Biochemist: A phenylalanine juts from a helix of our target, a cyclic nucleotide-binding domain protein, and meets a cluster of leucines on a 72-residue, three-helix minibinder.

The target reads: MDKDENDSIIQALSKSALCKEFAQDELLSLLEENNTEIKKYEKGSFVFEEGDVPDRLYVLIYGLVEVSKLTFSGKKILITTIENPGDMFAEVYMFMGKSKYDMSAQTGEESLILSISSEFFENISYNTNALAAEKIRKNLMSIFAMKAYNLSGKVRLLGCGSIREKISLYLIENQTPSGEIAKNPSREELADYLNVTRPSLSRELGNMEKEGIIRLDGRKIVIVSQEKLEEYL

The starting binder reads: MTEKELKEALEKLKEEAEEILKRLIELRDNPTGDWREELKELLQMAESFFKKVVKYLPGMSERSAYKLAWDF

Predicted starting complex, target first:
């Protein structure tokens, strides 16, 4: 593995939630672990397929991975894409002890992917130093805690009766102190998150802007009237 | 199911998610015993929670249901 590829791996891992607050020597130690594998995939390669036995988690170093589900009718549904260096995936299958994957992961371009086998986590006190093992455990719990927090918020959004109610709740929960939104997903991404159609989302956002509740600047949404926004909750 | 009954069911689901969150934070900060086995239990609780969400929100698209499960 050449120096440029090692630099890419270190950079991706330092961005990852899994390796949050790792020192460089701790990252290097993880890379030397027998349970750590780094594999290059050509475009169109399967990282795992439906029916494979989950035995590891994965971290994207670079590239793109498409996660899909095959329906009973035989139609393939694209569930999500993994495209940000440092993104972890498939860990829940491993930690939950699922017997088989019920989705497939296929590269959409040449990709470099790190994986860590379940044995690492079964023998963590024996295979890593105590400080690195503790950091990994704490980082994993923080990752799952954030997922649980987001799930609670998603249930509340799904229970809203109107598109405006869903938009209002989303904006309130994701605003910064200045009234700007911390993240700026595409309209397609936001519509999917709120479980509404993109045309209905765009129409309602336009109505809210016309009414002086928000201001739209491309993808950016800025709350203009907190009071009016809260009337719909 | 009435709109009131649905809102009450969703509030109970939110409380379940918050309980899972609390236990994960506890496991992070004050681990006891085998944290992997407790994590497995908590993830199984989350799966059961997800199945209830799909049951109570039948207008949810098949893709949206799969994405919700994947995102957790």
């Amino acid at each position: 593995m050449d120096k440029d590829e090692n630099d890419s791996i270190i950079q991706a891992l330092s961005k990852s939630a899994l390796c949050k607050e790792f020192a460089q020597d701790e990252l290097l130690s993880l890379l030397e672990e027998n349970n750590t594998e780094i594999k290059k995939y050509e475009k169109g390669s399967f990282v795992f397929e439906e029916g494979d036995v989950p035995d590891r988690l994965y971290v994207l170093i670079y590239g793109l991975v498409e996660v899909s589900k095959l329906t009973f009718s035989g139609k393939k549904i694209l569930i999500t894409t993994i495209e940000n260096p440092g993104d972890m995936f498939a860990e829940v299958y491993m930690f939950m002890g699922k017997s088989k994957y019920d989705m497939s992961a296929q590269t959409g371009e040449e990709s470099l992917i790190l994986s860590i086998s379940s044995e690492f986590f079964e023998n963590i006190s024996y295979n890593t130093n105590a400080l690195a093992a503790e950091k990994i455990r704490k980082n994993l719990m923080s990752i799952f805690a954030m997922k649980a927090y987001n799930l609670s918020g998603k249930v509340r959004l799904l229970g809203c009766g109107s598109i405006r109610e869903k938009i209002s709740l989303y904006l309130i929960e994701n605003q910064t102190p200045s009234g700007e939104i911390a993240k700026n997903p595409s309209r397609e991404e936001l519509a999917d998150y709120l479980n509404v159609t993109r045309p209905s989302l765009s129409r309602e956002l336009g109505n809210m802007e016309k009414e002086g509740i928000i201001r739209l600047d491309g993808r950016k949404i800025v709350i203009v009237s907190q009071e009016k926004l809260e009337e719909y909750l | 199911m009435t709109e009131k009954e649905l809102k009450e069911a969703l509030e109970k689901l939110k409380e379940e998610a918050e309980e899972i969150l609390k236990r994960l934070i506890e496991l992070r900060d004050n681990p006891t015993g085998d944290w992997r086995e407790e994590l497995k239990e908590l993830l199984q609780m989350a799966e059961s929670f997800f199945k209830k969400v799909v049951k109570y929100l039948p207008g949810m698209s098949e893709r949206s249901a799969y994405k919700l499960a994947w995102d957790f």

What evidence do we have for comparing variants of this binder?

Structural biologist: Every structure and binding outcome here comes from computation, not measurement. Each variant is compared with the incumbent, the best design so far.

Biochemist: What comes of isoleucine in place of Phe50, a helix 2 residue with no consistent target contact?

Structural biologist: It outperforms the start in silico and becomes the incumbent. Ile50 rests against target Leu151, so the branched side chain may fit that hydrophobic spot better. Binder Gln44 and Lys67 also pick up contacts, while Leu68 leaves target Lys154.

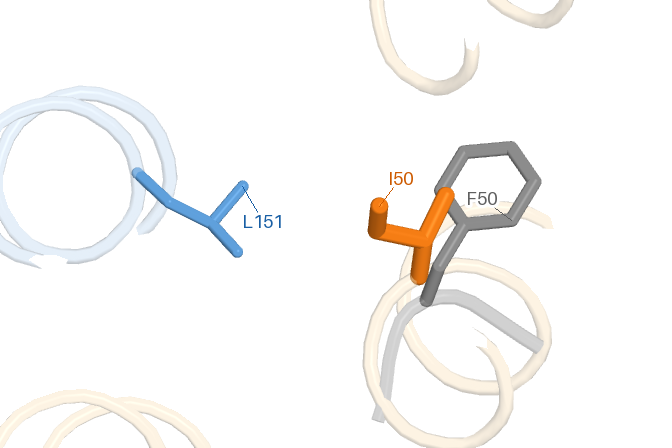
Isoleucine (orange) in place of Phe50 (gray), with target Leu151 (blue). Dashes in these pictures mark polar contacts in a single prediction; only those that persist from model to model count as bonds in the text.

Biochemist: Binder Met60, in a loop, touches target Leu158 and Asn195. What about glutamine in its place?

Structural biologist: Computed binding holds level, so methionine stays. Gln60 keeps neither contact, which suggests that they contribute little.

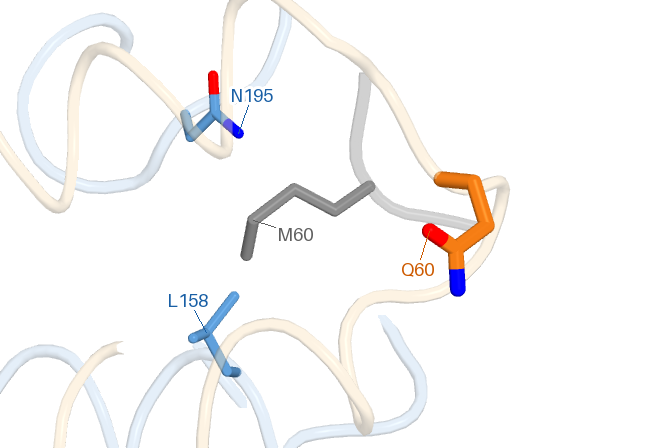
Glutamine in place of Met60, with target Leu158 and Asn195.

Biochemist: And tyrosine in place of Pro31, a loop residue lying against target Arg137?

Structural biologist: The prediction hardly moves. Tyr31 only grazes that arginine, so the large ring seems to add little useful surface.

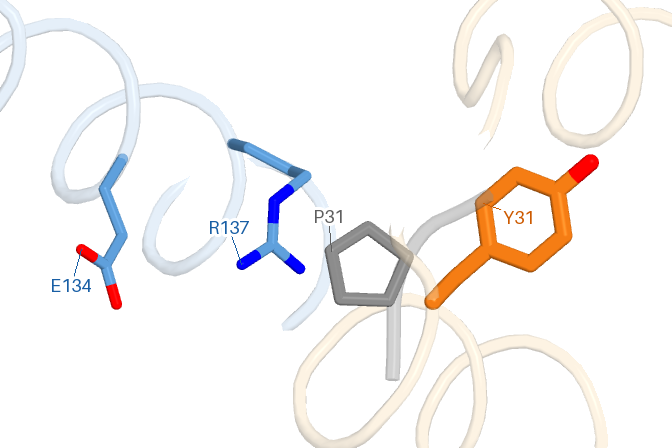
Tyrosine in place of Pro31, with target Glu134 and Arg137.

Biochemist: Take tyrosines in place of Glu18 and Arg63. The helix 1 glutamate brushes target Ser152. The helix 3 arginine touches target Ile77, hydrogen-bonds to the Leu78 and Ile79 backbone, and forms a salt bridge with Asp192.

Structural biologist: The pair ties with the incumbent in silico and is set aside. Tyr18 has no lasting contact, and Tyr63 leans on target Ile79. That packing might offset the lost polar bonds, but the substitutions are not assessed separately.

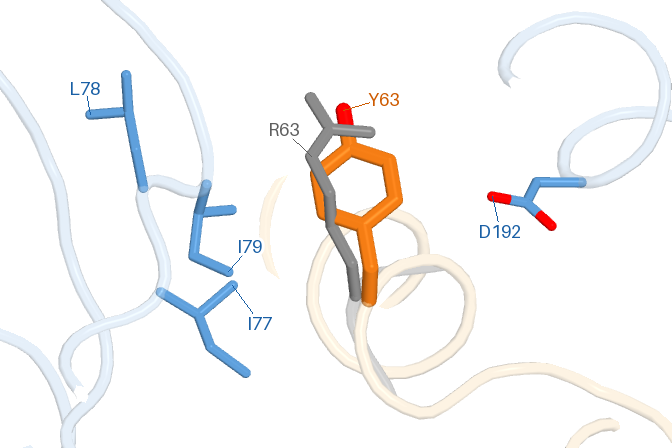
Tyrosine in place of Arg63, with target Ile77, Leu78, Ile79 and Asp192.

Biochemist: How about asparagine in place of Leu43, which reaches from helix 2 to target Phe95, Met96 and that jutting Phe144?

Structural biologist: This variant is predicted to bind more weakly, so leucine stays. Asn43 still meets target Met96 and Phe144 but loses Phe95, and binder Gln44 and Phe72 also shed contacts. A polar amide probably gives up its water here without finding hydrogen-bond partners in return.

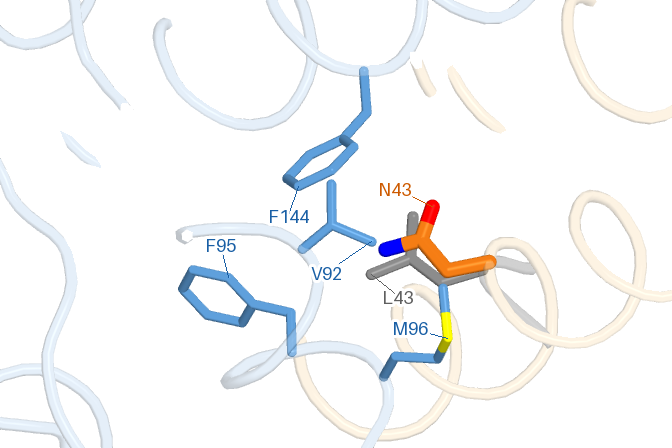
Asparagine in place of Leu43, with target Val92, Phe95, Met96 and Phe144.

Biochemist: Consider leucine in place of Ile50, beside target Leu151, with tyrosine in place of Phe72. That terminal residue touches target Lys147, Ala148 and Leu151, and its backbone hydrogen-bonds to the lysine.

Structural biologist: Computed binding goes down, and neither is kept. Both new residues touch target Leu151, and the backbone bond survives, but Tyr72 loses the packing against Lys147 and Ala148. Binder Arg36 and Arg63 also lose bonds to the target backbone. The added hydroxyl may suit this nonpolar spot poorly, though either substitution could be responsible.

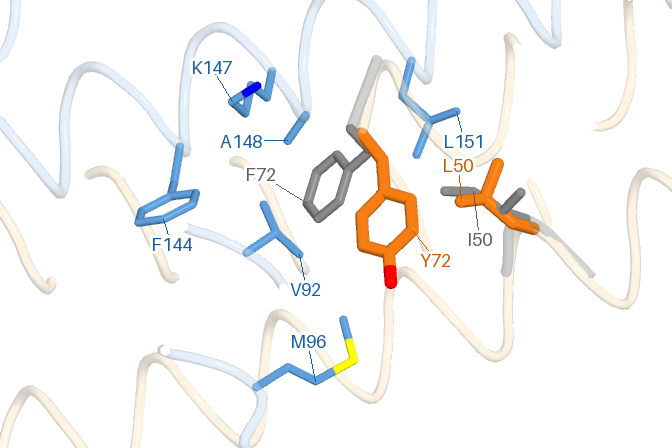
Tyrosine in place of Phe72 and leucine in place of Ile50, with target residues including Lys147, Ala148 and Leu151.

Biochemist: On helix 1, Leu24 covers target Phe144 and Ala145. What does phenylalanine do in its place?

Structural biologist: Predicted binding is much the same. The ring keeps those partners and extends to target Ala148, but leucine apparently covers enough already, and it remains.

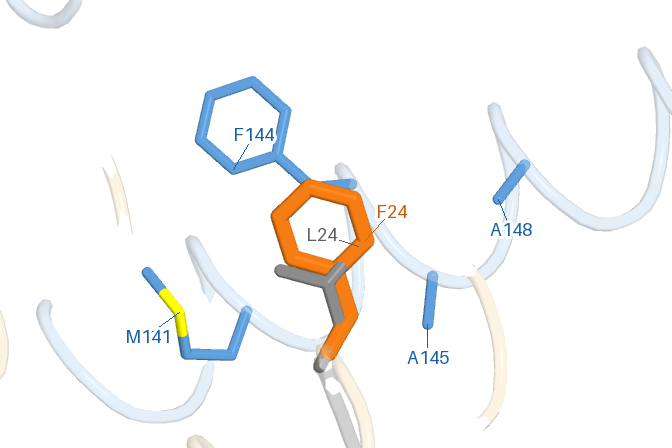
Phenylalanine in place of Leu24, with target Met141, Phe144, Ala145 and Ala148.

Biochemist: On the same helix, what of valine in place of Ala17 with arginine in place of Leu21? The alanine touches target Ser152, and the leucine target Ala145, Ala148 and Tyr149.

Structural biologist: The variant is predicted to bind more tightly, and both substitutions carry forward. Val17 adds target Ala148 and Leu151, while Arg21 keeps the leucine's partners. Binder Ile25 and Val53 also make contact. Arginine can pack with its hydrocarbon stem while its charged tip stays in water, but this variant alone cannot assign the credit.

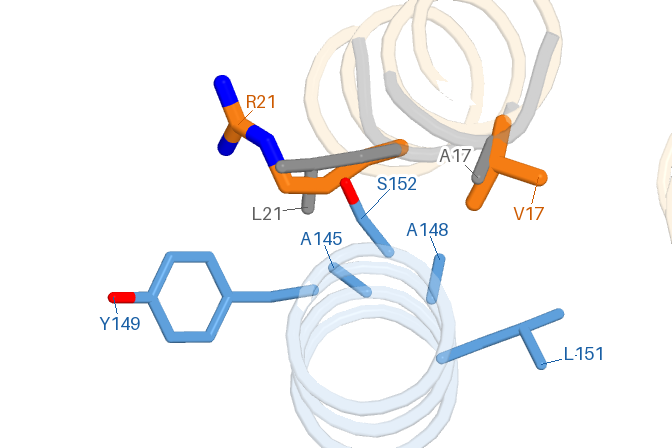
Arginine in place of Leu21 and valine in place of Ala17, with target Ala145, Ala148, Tyr149, Leu151 and Ser152.

Biochemist: And glutamine in place of Ser64, which hydrogen-bonds from helix 3 to target Asn195?

Structural biologist: It is a computed draw, so serine stays. Gln64 keeps the bond and adds packing against the same asparagine, apparently to little effect.

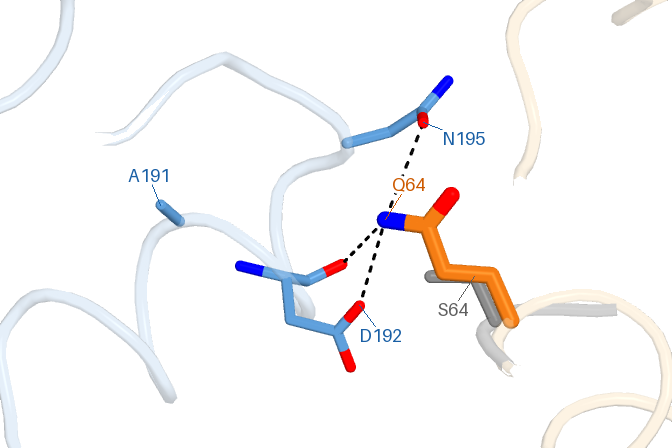
Glutamine in place of Ser64, with target Ala191, Asp192 and Asn195.

Biochemist: Suppose alanine returns in place of Val17, which now touches target Ala148, Leu151 and Ser152.

Structural biologist: Modelled binding is essentially unchanged. Ala17 reaches only target Ser152, so valine's extra contacts look dispensable, and the earlier gain more likely comes from position 21. The incumbent keeps valine.

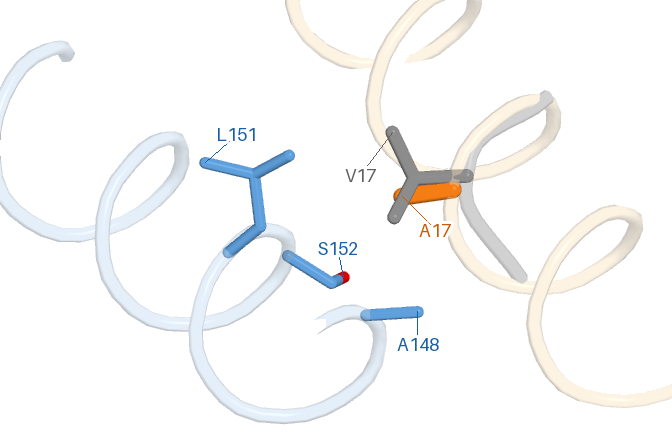
Alanine in place of Val17, with target Ala148, Leu151 and Ser152.

Biochemist: What if alanine in place of Val17 comes with serine in place of Arg21, which lies over target Ala145, Ala148 and Tyr149?

Structural biologist: That matches the incumbent in silico without replacing it. Ala17 again touches only target Ser152, while Ser21 keeps the arginine's partners and hydrogen-bonds to the backbone of target Ala145. Since serine and arginine both serve, position 21 may simply prefer a polar residue to leucine.

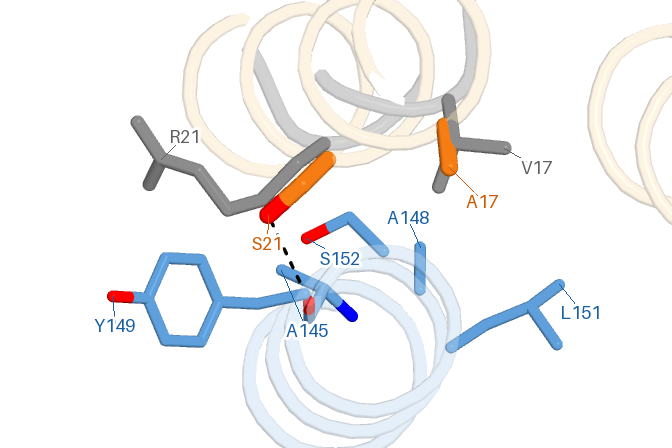
Serine in place of Arg21 and alanine in place of Val17, with target Ala145, Ala148, Tyr149, Leu151 and Ser152.

Biochemist: Helix 2 sets Leu39 against target Phe95, Met141 and Phe144. How does methionine fare in its place?

Structural biologist: Computed binding stays put, as does the incumbent. Met39 meets the same residues, plausibly because a flexible hydrophobic chain can fill the same space.

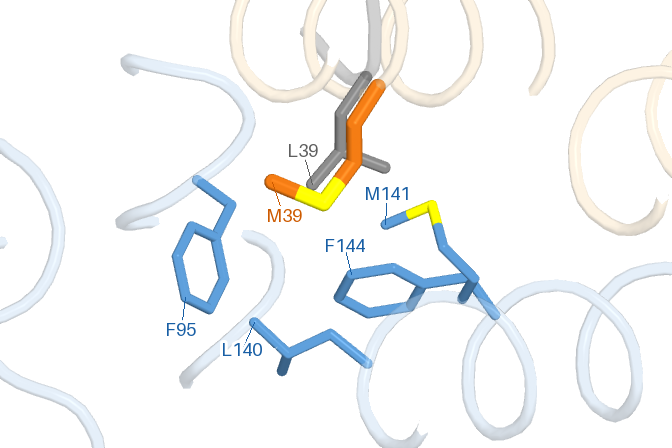
Methionine in place of Leu39, with target Phe95, Leu140, Met141 and Phe144.

Biochemist: And methionine in place of the neighboring Lys40, which touches target Met96?

Structural biologist: No real difference is predicted. Met40 preserves that contact, which lysine's hydrocarbon stem probably supplies well enough.

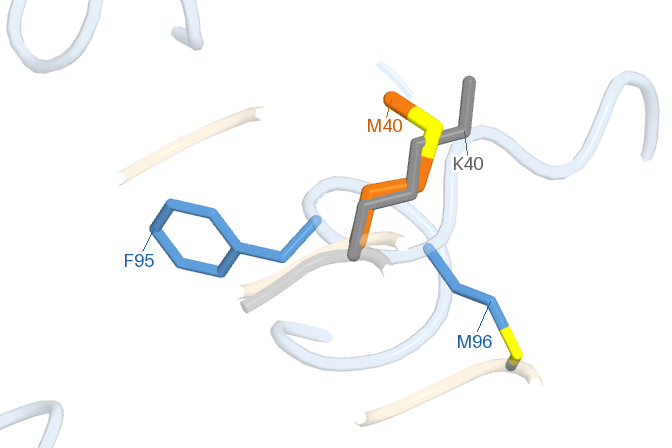
Methionine in place of Lys40, with target Phe95 and Met96.

Biochemist: What happens with alanine in place of Lys14, which sits on helix 1 near target Arg156?

Structural biologist: Computed binding goes up, giving a new incumbent. Ala14 nestles against target Ser152, Val155 and Arg156, and its backbone hydrogen-bonds to the serine. Salt bridges also form from binder Glu11 to target Arg156 and from binder Lys7 to target Glu165. Removing a long, positive side chain likely relieves repulsion from the arginine and lets the helix settle closer.

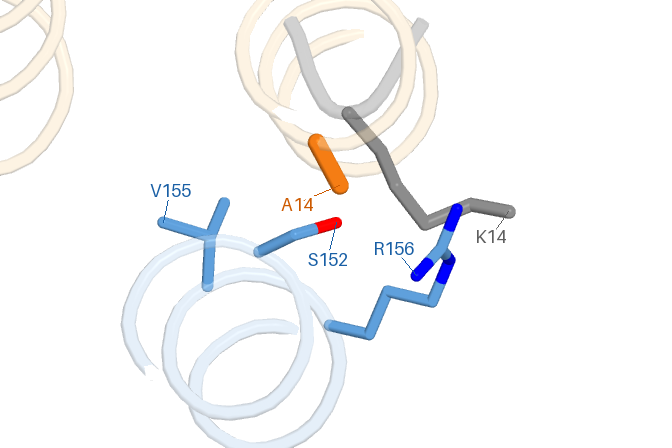
Alanine in place of Lys14, with target Ser152, Val155 and Arg156.

Biochemist: Farther along helix 1, Leu27 touches target Met141, and its backbone bonds to target Arg137. What about aspartate in its place?

Structural biologist: The two designs are about level in silico, so leucine remains. Asp27 loses the methionine contact but keeps the backbone bond, suggesting that this side chain matters little.

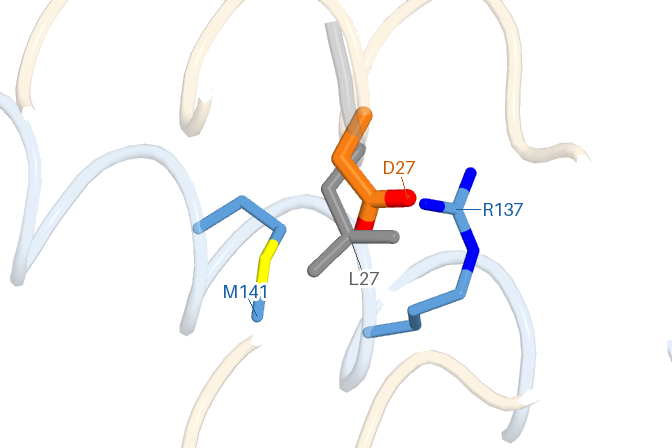
Aspartate in place of Leu27, with target Arg137 and Met141.

Biochemist: And aspartate in place of Glu47, the helix 2 residue that touches target Met96 and forms a salt bridge with Lys98?

Structural biologist: Predicted binding holds steady, and glutamate stays. The shorter Asp47 keeps the packing but loses the bridge. That charge pair may be worth little because water competes for both partners.

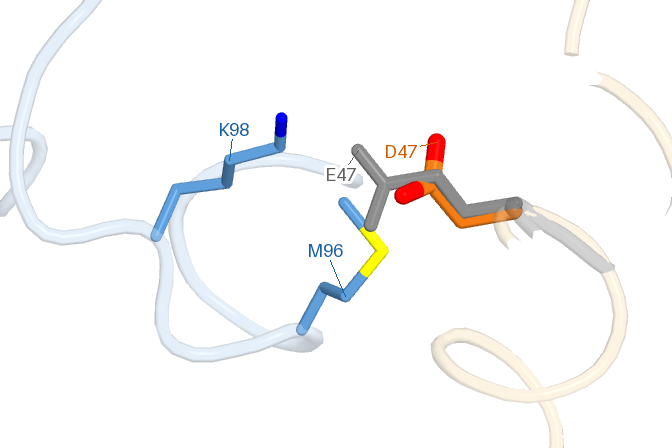
Aspartate in place of Glu47, with target Met96 and Lys98.

Biochemist: Take methionine in place of Leu10 with isoleucine in place of Phe49. The helix 1 leucine touches target Val155 and Gly159, while the helix 2 phenylalanine has no stable target contact in the incumbent.

Structural biologist: Together they outperform the incumbent in silico, and both are kept. Met10 adds target Leu158 to the leucine's partners, while Ile49 makes no regular contact. Binder Ser64 gains a hydrogen bond to target Asp192, and binder Leu68 leaves target Leu151. Methionine's reach could help, as could altered packing within the binder, but their shares are unknown.

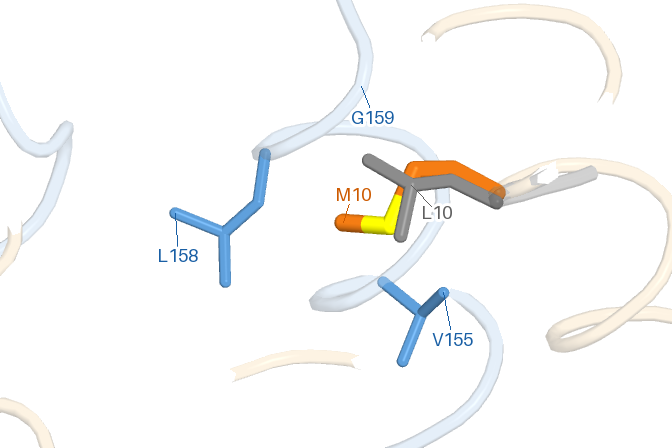
Methionine in place of Leu10, with target Val155, Leu158 and Gly159.

Biochemist: What about alanine in place of Leu39 with aspartate in place of Gly59? The leucine meets target Phe95, Met141 and Phe144, and the loop glycine skims target Asn195.

Structural biologist: Computed binding barely shifts, and neither is adopted. Ala39 retains only target Met141, and Asp59 finds no steady partner. The contacts do not explain why losing the aromatic packing costs so little.

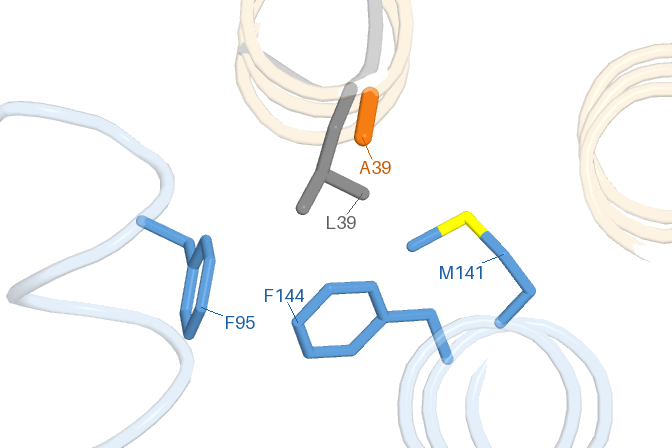
Alanine in place of Leu39, with target Phe95, Met141 and Phe144.

Biochemist: Which design leads overall?

Structural biologist: The one carrying Met10, Ala14, Val17, Arg21, Ile49 and Ile50. It is predicted to bind far more tightly than the start, with a confidently modelled interface.

Its sequence is: MTEKELKEAMEKLAEEVEEIRKRLIELRDNPTGDWREELKELLQMAESIIKKVVKYLPGMSERSAYKLAWDF

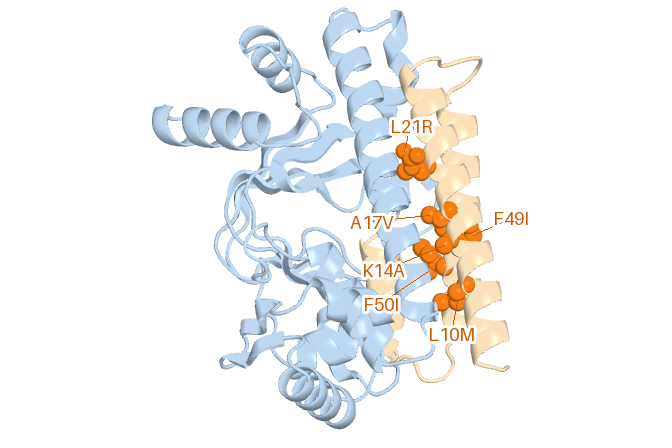
The whole final complex, with the target pale blue, the binder pale orange and side chains that differ from the start as orange spheres.

Biochemist: So what does this target want from a binder?

Structural biologist: The predictions favor hydrophobic cover over target Phe95, Met96 and Phe144, most clearly from binder Leu43. They also favor isoleucine at binder position 50 against target Leu151, a small uncharged residue at 14 beside target Arg156, and probably a polar one at 21. Binder Met10 and Ile49 are favored as a pair.

Binder Arg28, Trp35 and Trp70 make broad contacts, though no variant tests them. Binder positions 17, 24, 27, 39, 40, 47, 60, 63 and 64 tolerate the alternatives tried, so a modelled contact is not necessarily a needed one.

The predictions argue against a polar amide at binder position 43, a long positive side chain at 14, and the combination of Leu50 with Tyr72.